# Antibody variants against a Streptomyces CATRA system-associated protein

The target was the CATRA system-associated protein from Streptomyces: MSAPGASPRTPPGPDGRTALVDRILALLDYALTDWELPPHRWEKLGTSVETLIAAEAHGGEEAALRRTLVQLQLAAPDRVVPIGSVRPVRVSARHRERMNHLIHTLTPPEPPTAAPAPRSAPPDDRR

The starting antibody Fv, with VH and VL each numbered sequentially, was: VH: QVQLVQSGAEVKKPGASVKVSCKASGYTFTDDYIHWVRQAPGQGLEWMGRIEAKYGYTNYAPRLQDRVTMTRDTSTSTVYMELSSLRSEDTAVYYCARTDLDYGYKFDVWGQGTTVTVSS VL: DVVMTQSPLSLPVTLGQPASISCKSSQSSVDPWERKRFNWFQQRPGQSPRRLIYKVSNRASGVPDRFSGSGSGTDFTLKISRVEAEDVGVYYCMQQYGFFATFGQGTRLEIK

Computed backbone of the complex, before any changes:
């Protein structure tokens, strides 16, 4: 943490992004395997998914992660169906593919078979 | 009828690799996650990872991430799990199991298991 | 890491009597939907695991109604109202956190 007693504009640290990504990945998996939503809510989620895919392709941004997390939390199935509402359905093949693509984008690349980083004694900091 | 049929038993030396197959039949293979779960002798079940059948996206257990690779061949409705740098503690029965993405049925069909023995 | 702890690990039961298996998660879910991903599996001797209960309390297809599941938070229970000879085997709880599935150690149910 580079700024103790931080101002409101603290850059995201690795733990901050990691926590957001973990929550998003869990909710995406719930959506893919458990949720039934009206088609309109699937389309709204699909837009959020595409927006985050695009943001991640351009270096990523914590605000985009936060917005997507909020949209996933808000989309969660309701227990009460309003009168006149459209019947909930499972995720479509198109949305499923895009959500799996986002999961892949957010999942770190597999390391090669090499060991994890060595102990913290690399050559001096000049390199 | 929905089935997952696995390849036969394997005996390997430490340091080698093993590749186990899991062939799906009786349903649309490309609408699945296929999970791999292993069970050491006298021990419980350990989840190893999963592969999405249509596009091949994978997620691995962190303890195995550097040694496990899952692939699939959609033309044969088959997934493969390869475990490298084998050790004696990798001796286990290896199961595949599906999660059906169309209906969301999780771990509803299991393969028969493949025994892998790692011994010098 | 999440740990699922089952008790008891060995459960001898007289035929026709009830049985109860407990499973406790080391981590409370931060999302309400993680609780709905709790499952029970049965592994009969020499067989692959079979799903018994999904989403905490729903019986899988073909599972007799003498099996029931319950729980909330970190504590979950599988009950068998009247044990039959075919119920012999090892029972596993499992919960998914994100992509990761974590199984309990198993409970061996035996007939006295």
């Amino acid at each position: 943490m580079s700024a103790p007693g931080a101002s409101p504009r603290t850059p995201p640290g690795p733990d901050g992004r990691t926590a957001l990504v973990d929550r998003i990945l869990a909710l995406l998996d719930y959506a893919l395997t458990d949720w039934e939503l009206p088609p309109h809510r699937w389309e709204k989620l699909g837009t959020s998914v595409e927006t985050l895919i695009a943001a991640e392709a351009h270096g990523g941004e914590e605000a985009a992660l936060r917005r997507t997390l909020v949209q996933l939390q808000l989309a969660a199935p309701d227990r009460v169906v309003p009168i006149g509402s459209v019947r909930p359905v499972r995720v479509s093949a198109r949305h499923r593919e895009r959500m799996n693509h986002l999961i892949h984008t957010l999942t770190p690349p597999e390391p090669p078979t090499a060991a994890p980083a060595p102990r913290s004694a690399p050559p001096d900091d000049r390199r | 009828q929905v089935q997952l049929v696995q390849s036969g038993a394997e005996v390997k030396k430490p340091g080698a690799s093993v590749k186990v197959s899991c062939k799906a039949s009786g349903y649309t293979f490309t609408d699945d996650y296929i999970h791999w779960v292993r069970q050491a002798p006298g021990q419980g079940l350990e989840w190893m990872g999963r592969i999405e059948a249509k596009y091949g996206y994978t997620n691995y257990a962190p303890r195995l991430q550097d040694r496990v690779t899952m692939t699939r061949d959609t033309s044969t409705s088959t997934v493969y799990m390869e475990l490298s740098s084998l050790r004696s503690e990798d001796t286990a029965v290896y199961y595949c199991a599906r999660t059906d993405l169309d209906y969301g049925y999780k771990f509803d069909v299991w393969g028969q298991g493949t025994t892998v023995t790692v011994s010098s | 890491d999440v740990v699922m702890t089952q008790s008891p690990l060995s459960l001898p039961v007289t035929l026709g009597q009830p049985a109860s298996i407990s499973c406790k998660s080391s981590q409370s879910s931060v999302d309400p939907w993680e609780r709905k991903r709790f499952n029970w599996f049965q592994q009969r001797p020499g067989q692959s695991p079979r799903r018994l209960i999904y989403k905490v309390s729903n019986r899988a297809s073909g599972v007799p109604d003498r099996f029931s599941g319950s729980g909330s938070g970190t504590d979950f229970t599988l009950k068998i109202s009247r044990v039959e000879a075919e119920d012999v085997g090892v029972y596993y709880c499992m919960q998914q956190y994100g992509f990761f599935a974590t199984f309990g150690q198993g409970t061996r149910l035996e007939i006295k």

All structures and binding effects came from computer predictions, and none was measured.

## VH K106Y + VL E34D

In the starting design, VH K106 lay against target T33 and formed a salt bridge with D34, while VL E34 hydrogen-bonded to target Y30. Mutating both was predicted to impair binding severely. No reliable binding mode emerged, possibly because tyrosine could not replace the salt bridge and aspartate had less reach.

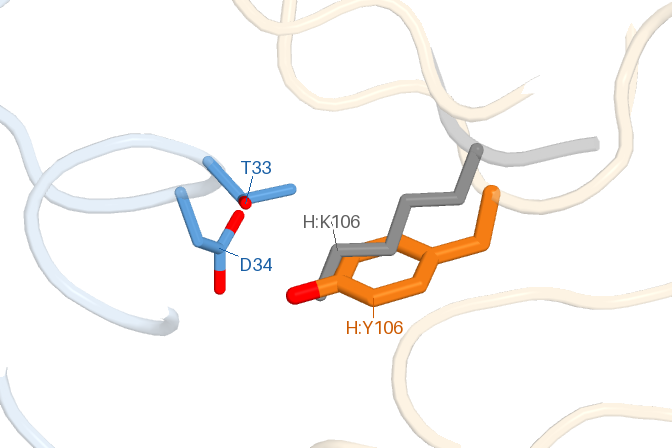
VH K106Y beside target T33 and D34, with the old side chain gray, the new one orange and target residues blue. Each close-up shows one of several predicted models, with close polar atoms joined by dashes; the text follows the consensus of the predictions, so the two can differ.

## VH Y103K + VL G98T

VH Y103 only grazed target R90, and VL G98 skimmed target A26, D29 and Y30. This candidate scored above the start and became the current lead.

VH K103 remained peripheral, but VL T98 rested against target A26, and the antibody shifted so that VL D31 paired with target R23. Threonine may have filled space beside the helix, although neither mutation was tested alone.

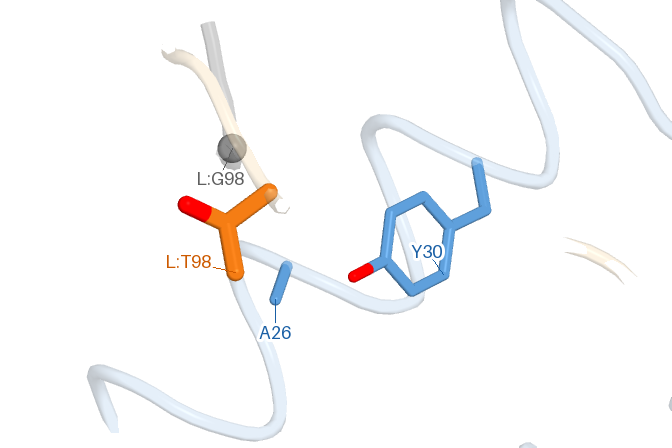
VL G98T near target A26 and Y30.

## VH L101W + VL R37K

VH L101 leaned on target R96 and made a backbone hydrogen bond to R90. VL R37 formed salt bridges with target D29 and D34, touched Y30 and hydrogen-bonded to T33. The predicted effect was strongly negative, and the antibody could not be placed with confidence. Lysine probably could not reproduce arginine's branched network, and tryptophan may have been too bulky.

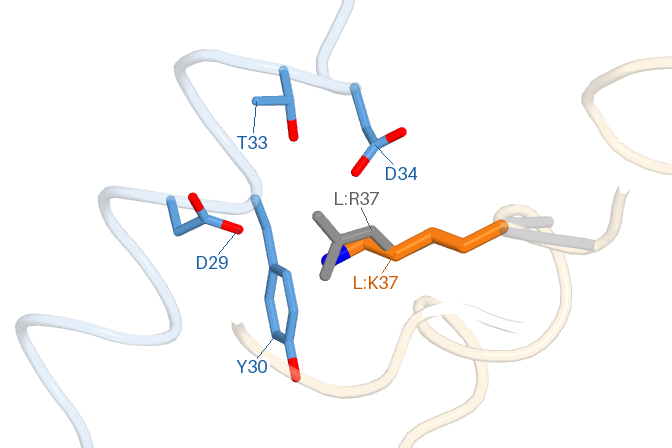
VL R37K, overlaid on the earlier pose, with target D29, Y30, T33 and D34.

## VH K106P + VL R37F

Both original residues contacted target T33 and formed salt bridges with D34, and VL R37 also paired with target D29. The candidate was expected to be a weaker binder than the current lead.

VH P106 made no lasting contact, while VL F37 lay against target Y30 and D34. In the shifted complex, VH L101 reached target T33 and VL K55 met target D34. That packing apparently compensated only partly for the lost charge pairs.

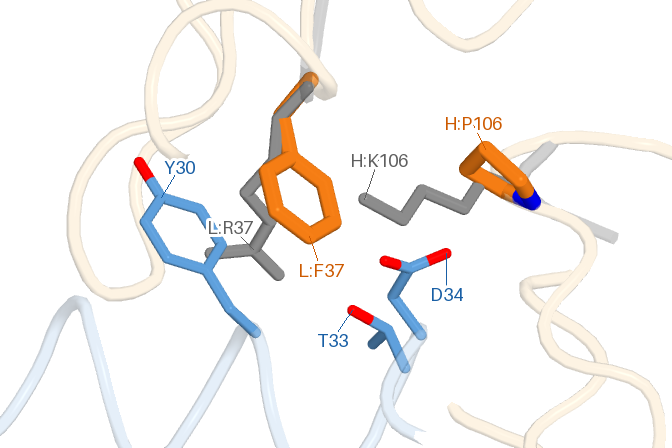
VL R37F and VH K106P near target Y30, T33 and D34, with the old binder overlaid on the new pose.

## VH Y57P + VH L101E

In the current lead, VH Y57 merely brushed target N100, while VH L101 engaged target R90 and R96. This pair scored far below it and gave no dependable complex. Proline may have distorted CDR-H2, and glutamate may have been poorly suited to a position used for nonpolar packing.

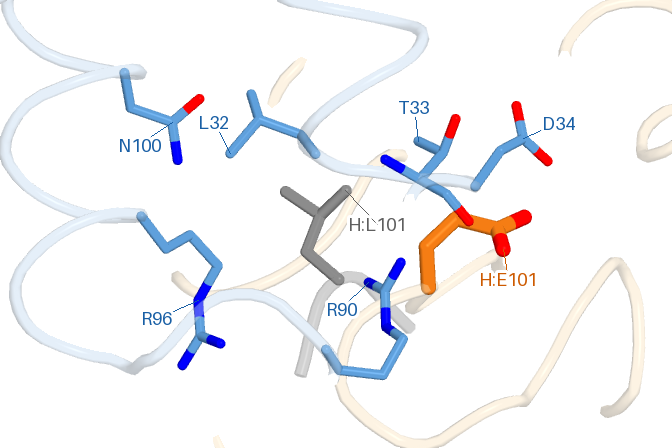
VH L101E, overlaid on the earlier pose, with target residues including D34, R90 and R96.

## VH G104E + VL K55F

VH G104 sat just within reach of target T33 and R90, and VL K55 lightly touched target D34. Their replacement was expected to reduce affinity sharply. With no convincing placement, the cause was uncertain: glycine's small size may have mattered, and both mutations made the antibody more negative near an acidic patch.

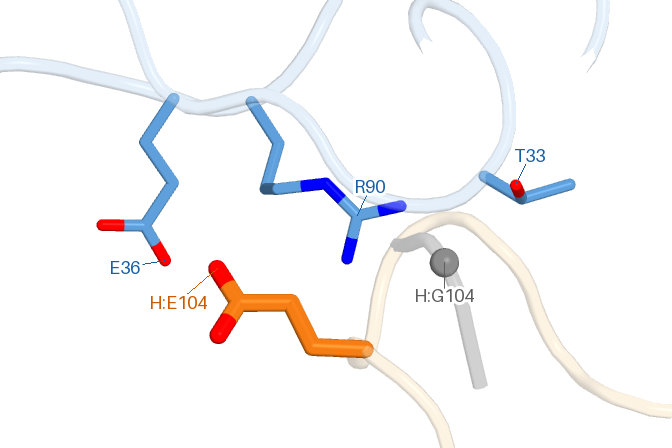
VH G104E near target T33, E36 and R90.

## VH R50H + VH K103D

VH R50 formed a salt bridge with target D29, whereas VH K103 hardly reached target R90. These mutations were predicted to impair binding greatly, leaving no trustworthy pose. Histidine, shorter and mostly neutral, probably could not maintain the bridge, and aspartate lowered the net charge further.

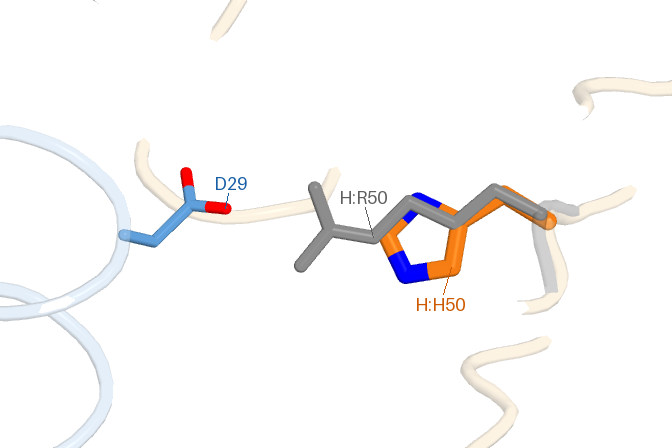
VH R50H, overlaid on the earlier pose, with target D29.

## VH L101I + VH K106A

Here the mutations replaced the leucine against target R96 and the lysine paired with target D34. The candidate was expected to be a much weaker binder.

VH I101 kept the backbone bond to target R90 but lost the R96 packing, and VH A106 made no consistent contact. The antibody moved, also separating VL D31 from target R23. Together, these losses plausibly explained the drop.

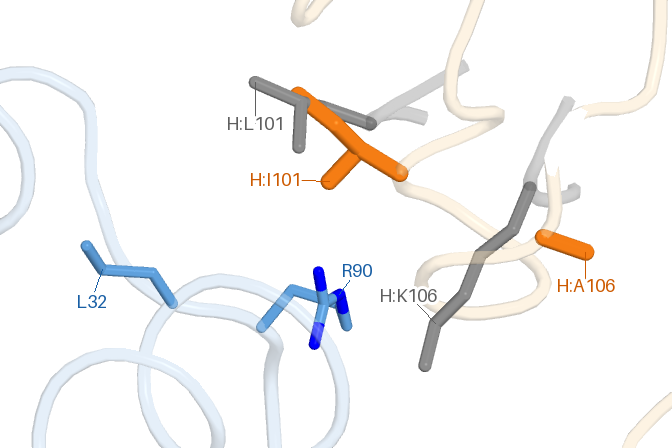
VH L101I and VH K106A near target L32 and R90, with the old binder overlaid on the new pose.

## VH Y55K + VL D31Y

VH Y55 hydrogen-bonded to target E97, and VL D31 held the salt bridge with target R23. Changing both was expected to enhance affinity substantially, and this candidate became the current lead.

After a shift, VH K55 lay against target E97, VL Y31 only grazed target R23, and VL E34 lost its hydrogen bond to target Y30. Placing lysine beside glutamate may have helped, but the contacts did not explain so large a gain.

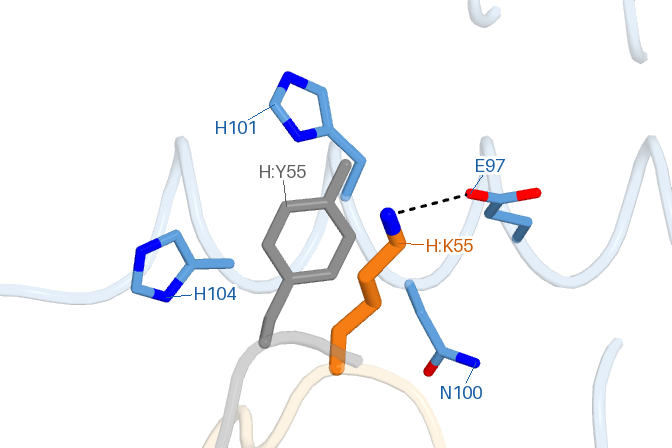
VH Y55K with target E97, N100, H101 and H104.

## VH Y33V + VL P32A

VH Y33 both pressed against and hydrogen-bonded to target N100, while VL P32 had no regular target partner. The predicted effect was large and negative.

Neither new residue held a contact. VL F99 gained packing against target D29, but VH R50 lost its bridge there, and VL R37 lost its hydrogen bond to target T33. The tyrosine may have helped position this wider network.

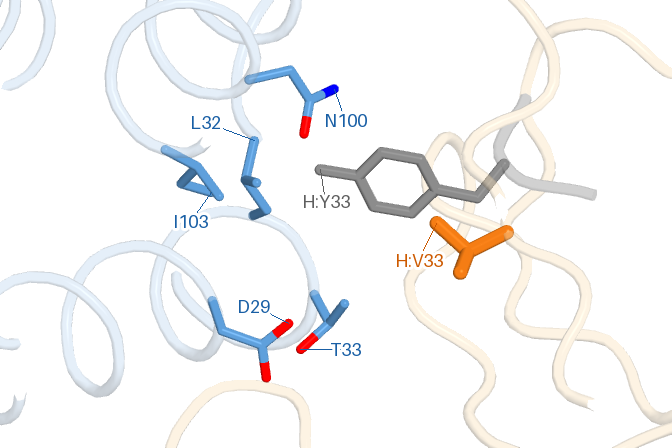
VH Y33V with target residues including D29, T33 and N100.

## VL W33R + VL K36M

VL W33 rested on target L27 and Y30, and VL K36 had no persistent contact. Predicted binding was essentially unchanged, so the current lead stayed. In an altered pose, VL R33 brushed target A76 and D78, and VL M36 remained unengaged. The tryptophan's packing therefore seemed dispensable.

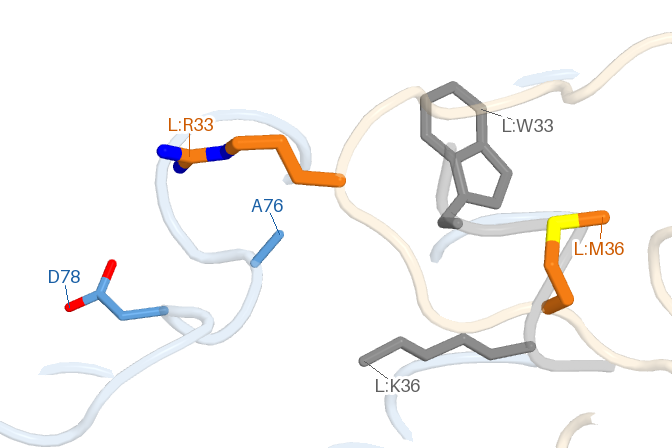
VL W33R and VL K36M near target A76 and D78, with the old binder overlaid on the new pose.

## VH Y33T + VH K54I

This candidate replaced the tyrosine bonded to target N100 and a lysine that lightly touched target E97. It scored far below the current lead, with no credible binding mode. As with valine, a small residue at VH 33 probably could not reach target N100, though losing the lysine's charge may also have contributed.

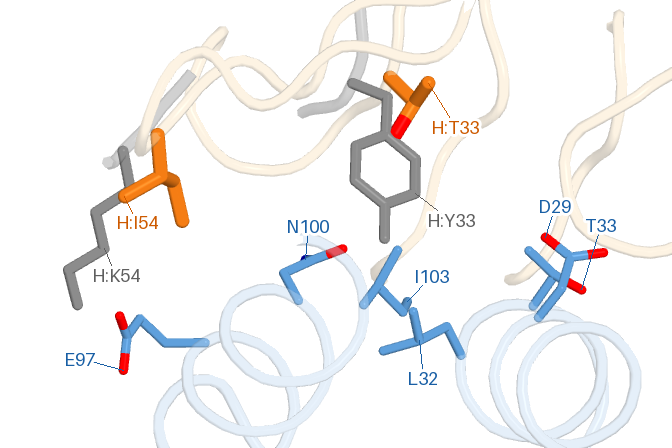
VH Y33T and VH K54I with target residues including T33, E97 and N100.

## VH T58V + VL F99T

VH T58 skimmed target E110, and VL F99 made glancing contacts with target L25, D29, I103 and T107. The candidate scored about level with the current lead and was not carried forward. VH V58 had no stable contact, and VL T99 just reached target I103, suggesting that the lost contacts contributed little.

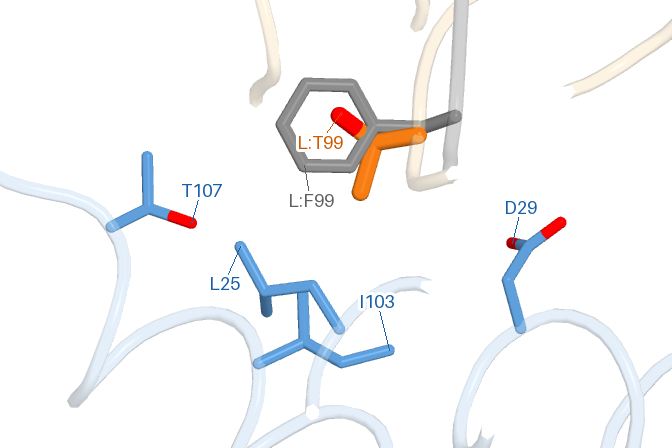
VL F99T with target L25, D29, I103 and T107.

## VH E52Y + VL W33Q

VH E52 scarcely touched target N100, while VL W33 lay against target L27 and Y30. The pair was predicted to improve binding and gave a new current lead.

VH Y52 settled against target N100, VL Q33 only brushed target Y30, and a shift brought VL Y31 onto target R23. Aromatic packing in place of an acidic side chain may have helped, although the two mutations' effects could not be separated.

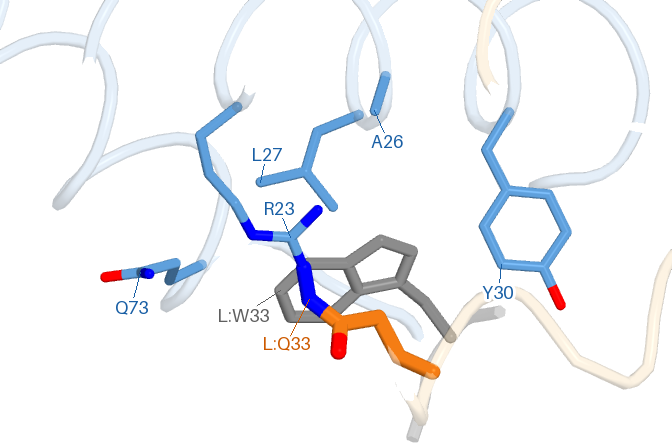
VL W33Q with target residues including R23, L27 and Y30.

## VH E52Y + Y55K + Y103K with VL D31Y + W33Q + G98T

The best design overall carried these six mutations and was expected to be a much stronger binder than the start: VH: QVQLVQSGAEVKKPGASVKVSCKASGYTFTDDYIHWVRQAPGQGLEWMGRIYAKKGYTNYAPRLQDRVTMTRDTSTSTVYMELSSLRSEDTAVYYCARTDLDKGYKFDVWGQGTTVTVSS VL: DVVMTQSPLSLPVTLGQPASISCKSSQSSVYPQERKRFNWFQQRPGQSPRRLIYKVSNRASGVPDRFSGSGSGTDFTLKISRVEAEDVGVYYCMQQYTFFATFGQGTRLEIK

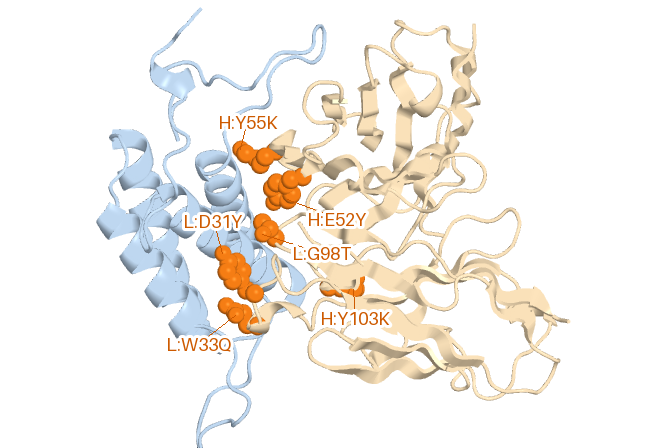
The final complex, with the target pale blue, the binder pale orange and side chains differing from the start as orange spheres.

The predictions favored positive charge facing the target's acidic residues: arginines at VH 50 and VL 37 for D29, VL R37 with lysines at VH 106 and VL 55 for D34, and lysines at VH 54 and 55 for E97. Target R96 instead took aspartates at VH 31 and 102, with leucine at VH 101 alongside. Tyrosines at VH 33, 52 and 57 covered the target helix around N100, while VL Y31 and T98 met target A26.

Because mutations came in pairs, individual preferences remained inferences. VL 33 and 99 appeared tolerant of change. The predictions argued against shrinking VH Y33, replacing VH L101 or G104, putting proline at VH 57, or disturbing the basic residues around target D29 and D34.